Nanobody mutants against a polymerase nucleotidyl transferase domain-containing protein

Target, a polymerase nucleotidyl transferase domain-containing protein: MAGIKIAEPTLQEIVRQLLTAGRPDKIILFGSTARGQSTIESDYDLLVVENTEQPRHLRAAPYRRALKNLGHPKDILVWTMREITEWQNVPNAFITTALREGRTLYER

Starting nanobody (numbered sequentially, like the target): ELQLVESGGGLVQAGGSLTVSCAASGFTFSGYSMGWSRQAPGKERELVANITPHGFPFTEDTVKGRFTISRDNAKNTLYLQMNSLKPEDTAMYYCARENFDTGYFDYWGQGTQVTVSG

All structures and binding effects here are computed predictions, so experiments might show something different.

1. P53A replaces a rigid proline in the binder's CDR2 with alanine. The first incumbent, the starting design, has no reliable pose, so the contacts of Pro53 are unknown. Does the mutation improve binding? Result: No, predicted binding worsens. The pose stays uncertain, but proline may help hold the loop in shape.

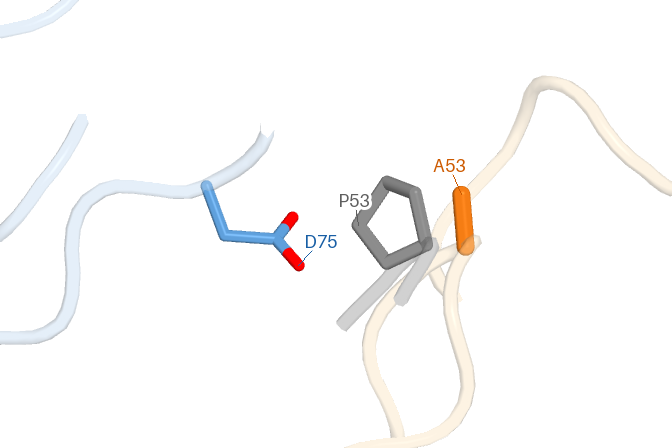
P53A near target Asp75, with the old side chain gray, the new one orange and target residues blue. These views use one predicted model apiece and draw its polar contacts as dashes; some don't hold up in repeat predictions, and the text doesn't count them.

2. H54Y puts a larger aromatic ring in place of CDR2 His54, whose partners are unresolved. How does the mutant compare with the incumbent? Result: It is predicted to underperform. No dependable contacts emerge, though histidine's compact ring and hydrogen-bonding nitrogens may be hard to replace.

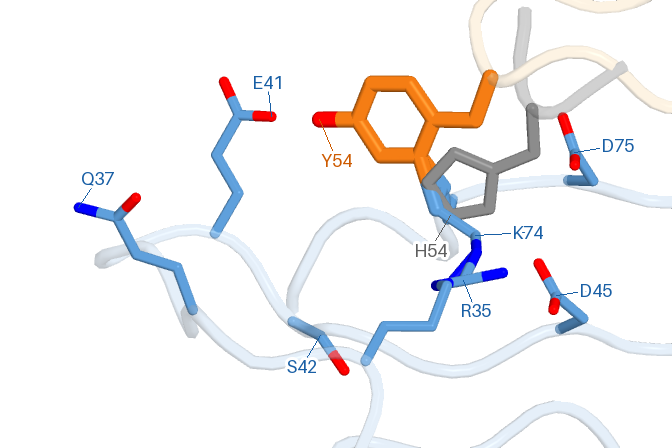
H54Y with target residues including Asp45, Lys74 and Asp75.

3. G55Y adds a bulky ring to CDR2, and E98D shortens an acidic side chain in CDR3. Neither original residue has established contacts. Does this mutant hold the target as well as before? Result: No, it is expected to hold less well. Its placement is unclear, and either mutation could be responsible.

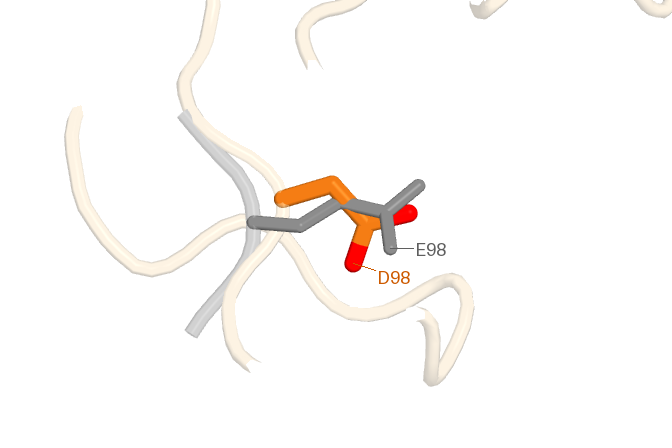
E98D, with the old binder laid onto the new pose and no target residue close enough to draw.

4. F56M and P57A remove an aromatic ring and a backbone constraint from neighboring CDR2 positions with unknown partners. Should this count as a gain-of-binding mutant? Result: No, it loses predicted binding. The loop may become too flexible, but there is no trustworthy pose, and the two effects cannot be separated.

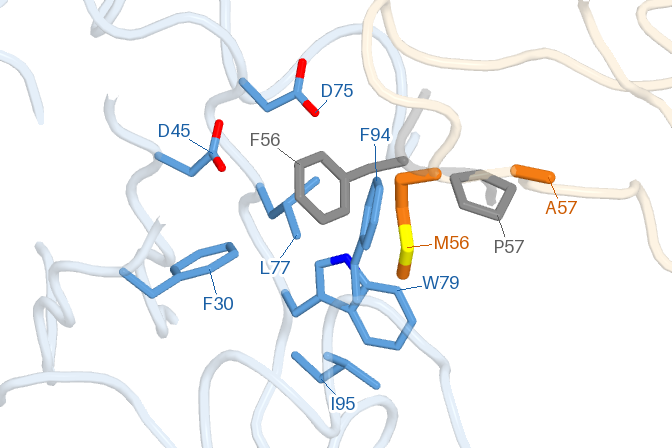
F56M and P57A with target residues including Phe30, Leu77 and Phe94.

5. H54E replaces binder His54, still without assigned contacts, with a flexible, negatively charged glutamate. Does it improve binding? Result: No, modelled binding is worse. The pose remains unsettled. Since tyrosine also falls short, this position may prefer histidine's particular shape and polarity.

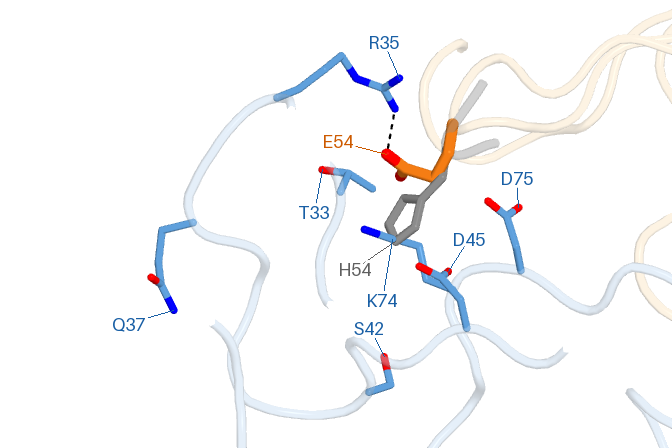
H54E with target residues including Arg35, Asp45 and Asp75.

6. D101S exchanges CDR3 Asp101, whose contacts are undetermined, for a small neutral serine. How does it fare against the incumbent? Result: It is expected to bind less well. Losing the negative charge may matter, although the mutant cannot be placed firmly enough to tell.

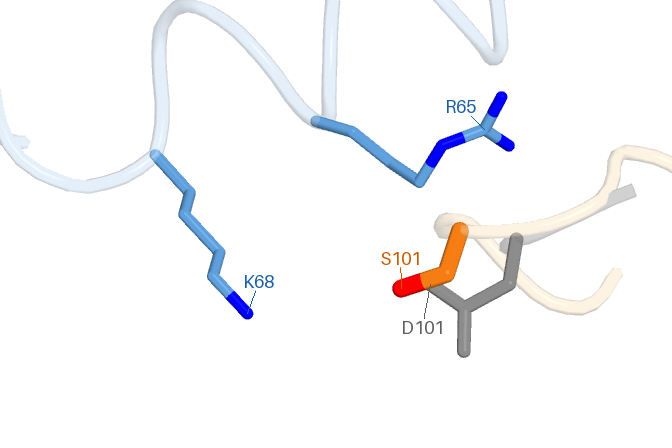
D101S beside target Arg65 and Lys68.

7. T52Y and G103Y put tyrosines in place of small residues in CDR2 and CDR3, neither with known partners. Does the mutant keep its hold on the target? Result: No, its predicted hold is weaker. Crowding at either site is plausible, but no reliable structure shows it.

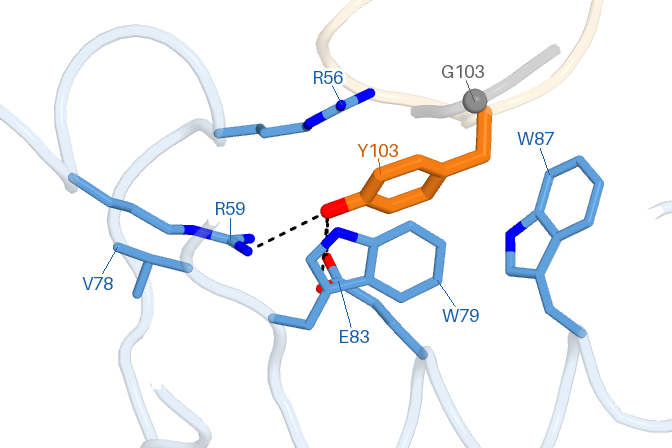
G103Y near target Arg56, Trp79 and Trp87, with the old binder laid onto the new pose.

8. Y104V trades the aromatic ring of CDR3 Tyr104, whose contacts are uncertain, for a short branched side chain. Is this a gain-of-binding mutation? Result: No, computed binding falls. The pose is again unresolved, though valine may simply offer too little packing surface.

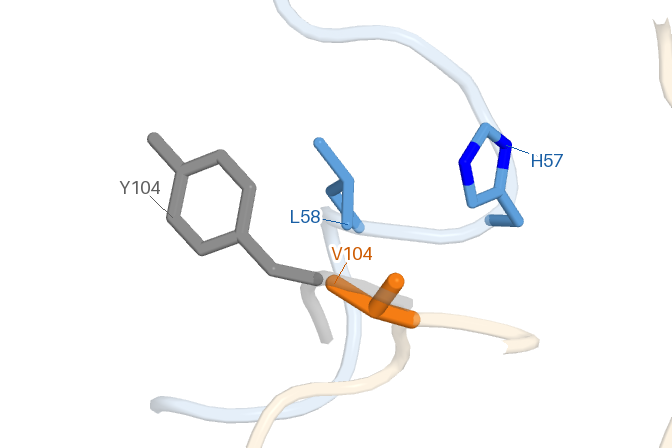
Y104V beside target His57 and Leu58.

9. N50H and G55Y enlarge two CDR2 residues that have no defined contacts. Do they improve binding? Result: No, they make predicted binding worse. There are no dependable contacts to explain it. Both mutants containing G55Y fall behind, which could reflect a need for glycine, but neither tests it alone.

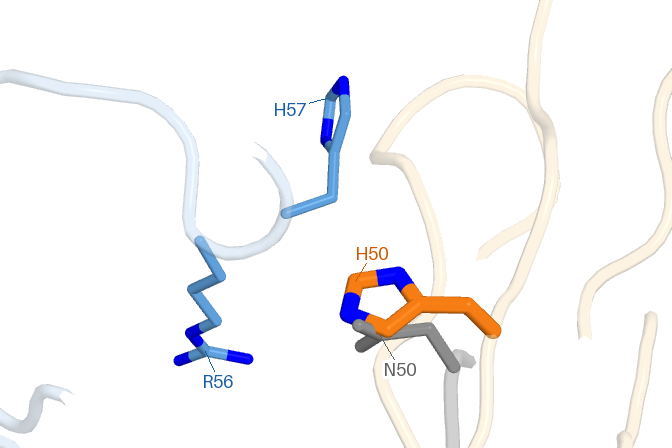
N50H beside target Arg56 and His57.

10. P53H puts a polar aromatic side chain in place of binder Pro53, whose partners remain unknown. How does it compare with the incumbent? Result: It is predicted to underperform, so the starting design stays. The pose is still doubtful. Alanine and histidine both lose here, suggesting that proline's backbone constraint is useful.

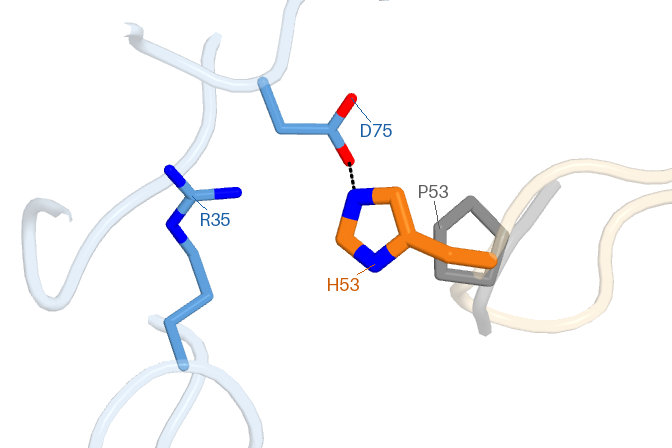
P53H near target Arg35 and Asp75, with the old binder laid onto the new pose.

11. F100M replaces the rigid ring of CDR3 Phe100, which has no established contacts, with a flexible hydrophobic chain. Does the mutant hold on as well as before? Result: Yes, it is predicted to hold even better, and it becomes the incumbent. A credible pose appears, with Met100 lying against target Arg64 and forming a backbone hydrogen bond with it. Methionine may fit along the long arginine side chain more easily than phenylalanine does.

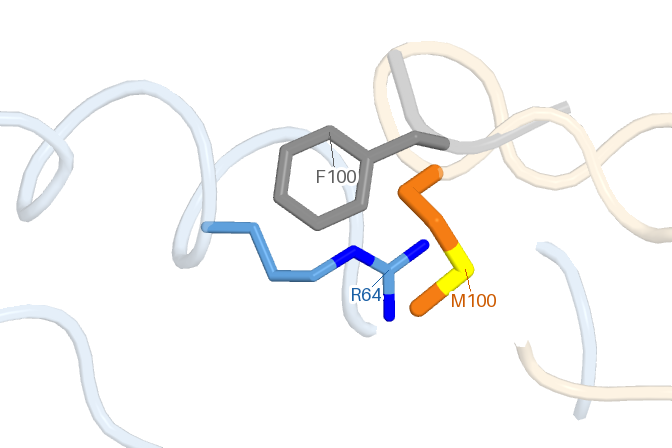
F100M beside target Arg64.

12. F56L and F105S remove two aromatic rings from the binder. Phe56 rests against target Phe30, Asp45, Asp75, Leu77 and Phe94, while CDR3 Phe105 touches target His57. Is this a gain-of-binding mutant? Result: No, it loses a great deal of predicted binding. The binder no longer settles into a clear pose. Leucine may fill the space left by Phe56 poorly, though this pair alone cannot assign the blame.

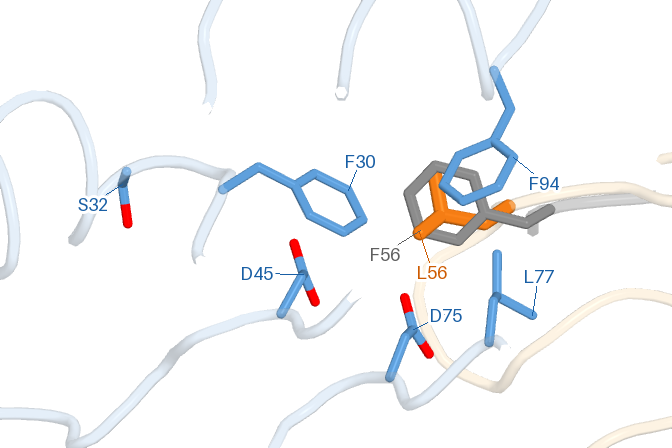
F56L with target residues including Phe30, Asp45, Leu77 and Phe94.

13. F105N changes only binder Phe105, which leans on target His57, to a small polar amide. Does it improve binding? Result: No, the prediction is roughly neutral, and Phe105 stays. Asn105 makes no lasting target contact, so the ring appears dispensable. That points toward F56L as the cause of the previous loss, although serine and asparagine need not behave alike.

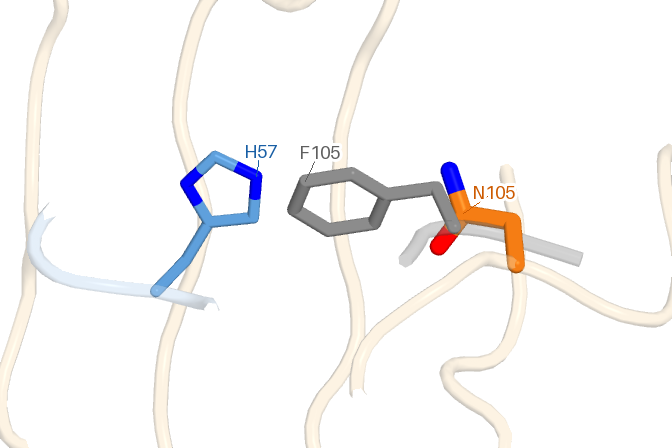
F105N beside target His57.

14. E98L puts a hydrophobic leucine in place of binder Glu98, which forms a salt bridge with target Arg64. How does it fare against the incumbent? Result: It is expected to underperform by a wide margin. No reliable pose survives. Leucine cannot pair with arginine's charge, so the bridge probably anchors CDR3. The earlier loss with the shorter aspartate fits this reading, though G55Y accompanies it.

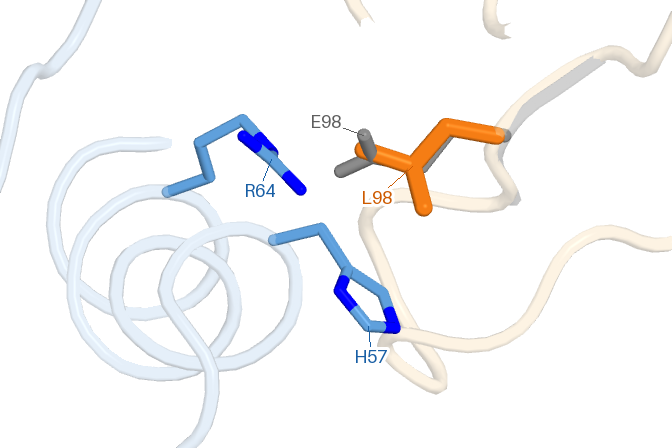
E98L near target His57 and Arg64, with the mutant laid onto the earlier design's pose.

15. F58L makes CDR2 Phe58, which lies against target Arg56, smaller but still hydrophobic. Does the mutant hold the target as well as before? Result: Yes, about as well in the prediction, and the incumbent is unchanged. Leu58 touches target Arg56 and Trp79, suggesting that an aromatic ring is unnecessary here.

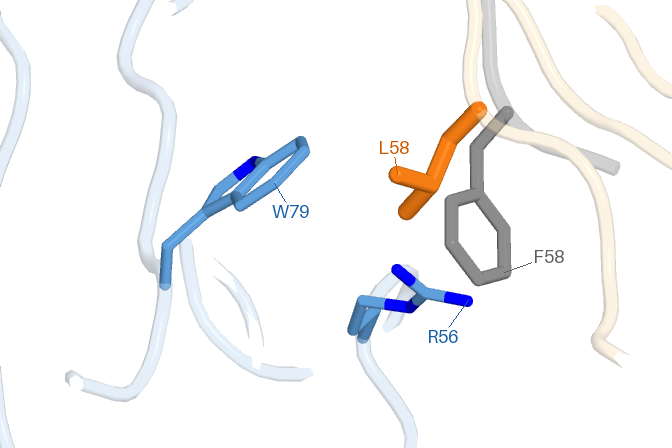
F58L beside target Arg56 and Trp79.

16. F56Y adds a hydroxyl to binder Phe56, which sits among target Phe30, Asp45, Asp75, Leu77 and Phe94. Should it count as a gain-of-binding mutation? Result: Yes, it gains predicted binding and joins F100M in the incumbent. Tyr56 keeps those contacts and adds a hydrogen bond to target Asp45. Tyrosine likely suits this mixed patch by offering a ring to the hydrophobic residues and a donor to the carboxylate.

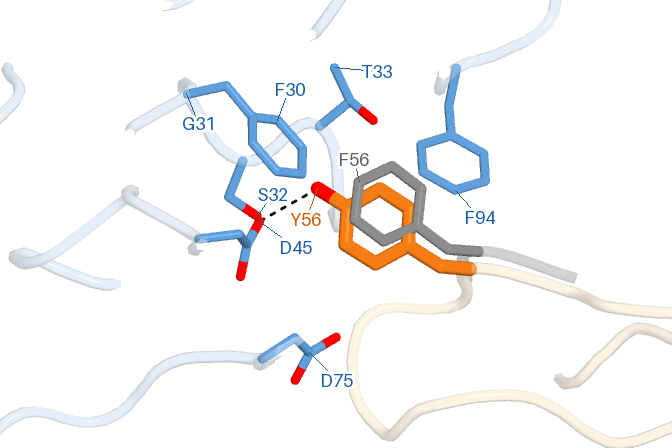
F56Y with target residues including Phe30, Asp45, Asp75 and Phe94.

17. S30D adds a negative charge at CDR1 Ser30, which has no persistent target contact. F58S removes the ring of binder Phe58, which now touches target Arg56 and Trp79. Does the pair improve binding? Result: Yes, modelled binding improves, and both mutations are carried forward. Ser58 hydrogen-bonds to target Arg56, while Asp30 finds no steady partner. The new bond may help, but neither mutation is tested alone, so the credit belongs to the pair.

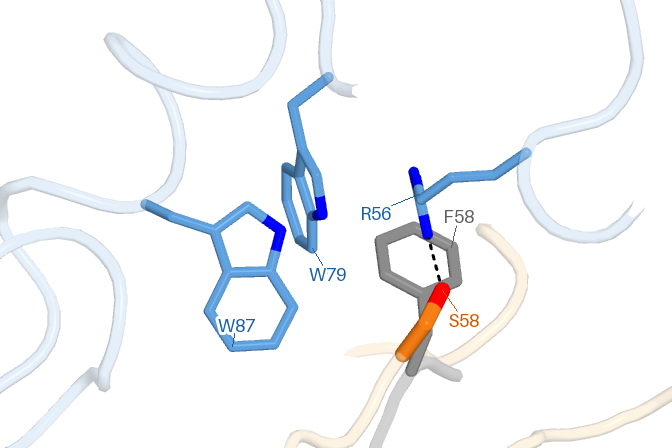
F58S near target Arg56, Trp79 and Trp87.

18. G103Y, this time alone, adds a large ring at binder Gly103, which only grazes target His57, Leu58, Ala61 and Arg64. How does it compare with the incumbent? Result: It is predicted to bind far less well. The pose becomes unreliable. There may be no room for tyrosine, or the loop may need glycine's backbone freedom, and either would fit the earlier double mutant.

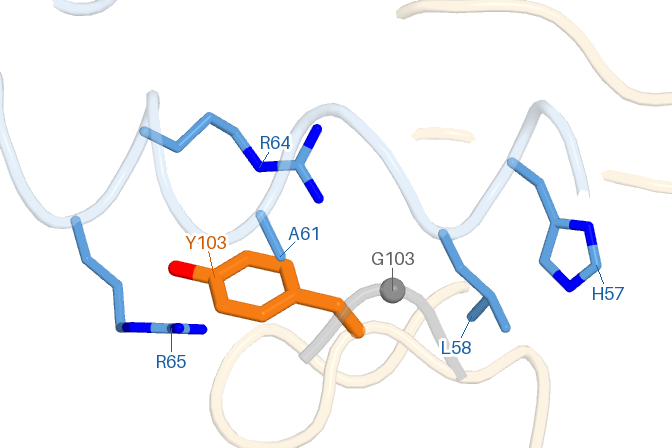
G103Y near target His57, Leu58, Ala61 and Arg64, with the mutant laid onto the earlier design's pose.

19. S58W replaces binder Ser58, hydrogen-bonded to target Arg56, with bulky tryptophan. Does the mutant hold on as well as before? Result: No, its computed hold is much weaker, and Ser58 stays. Trp58 presses against target Arg56 and Glu83 without the hydrogen bond, and binder His54 gains a contact with target Lys74. The large ring may shift CDR2 into a poorer fit despite these new contacts.

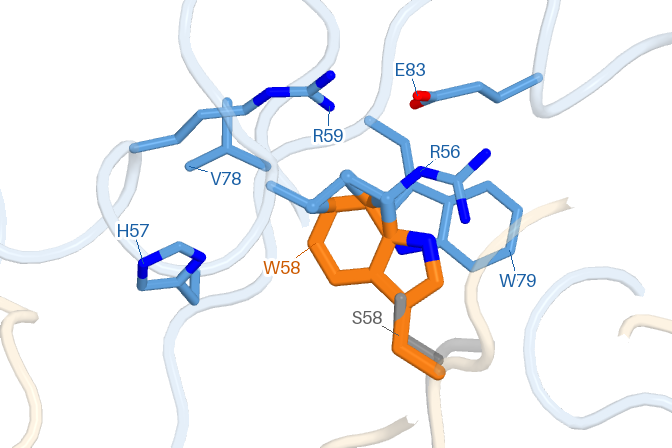
S58W with target residues including Arg56, Trp79 and Glu83.

The best design overall is mutant 17, carrying S30D, F56Y, F58S and F100M. It is predicted to bind far better than the start, with moderate confidence in the modelled interface.

Final sequence: ELQLVESGGGLVQAGGSLTVSCAASGFTFDGYSMGWSRQAPGKERELVANITPHGYPSTEDTVKGRFTISRDNAKNTLYLQMNSLKPEDTAMYYCARENMDTGYFDYWGQGTQVTVSG

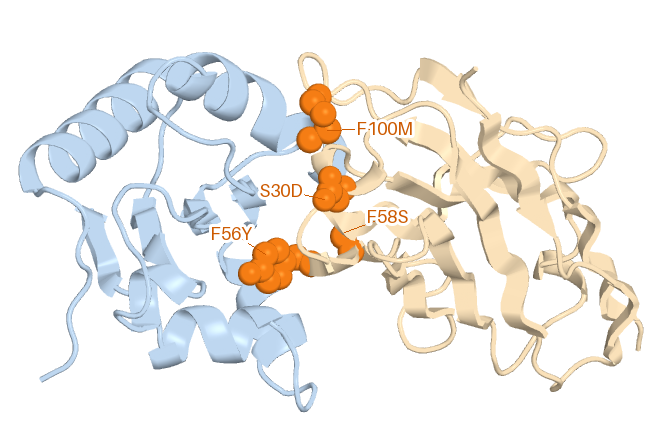
The final complex, with the target pale blue, the binder pale orange and side chains that differ from the start as orange spheres.

In CDR2, the predictions favor hydrogen-bonding side chains facing the target's Asp45 and Asp75. Binder Tyr56 bonds to the first while packing against target Phe30, Leu77 and Phe94. Binder Thr52 bonds to the second, and His54 to both, which may explain why neither glutamate nor the larger tyrosine suits position 54. Proline is preferred at 53. At 58, a small polar serine facing target Arg56 is favored, at least alongside binder Asp30.

In CDR3, the predictions favor acidic side chains opposite the target's basic helix: binder Glu98 pairs with target Arg64, and binder Asp101 with target Lys68. They also favor flexible Met100 against target Arg64, glycine at 103 and aromatic Tyr104 against target Leu58, while position 105 can do without its ring. The changes to avoid are removing either salt bridge, adding a bulky ring at 103, placing tryptophan at 58 and, probably, giving up the aromatic ring at 56.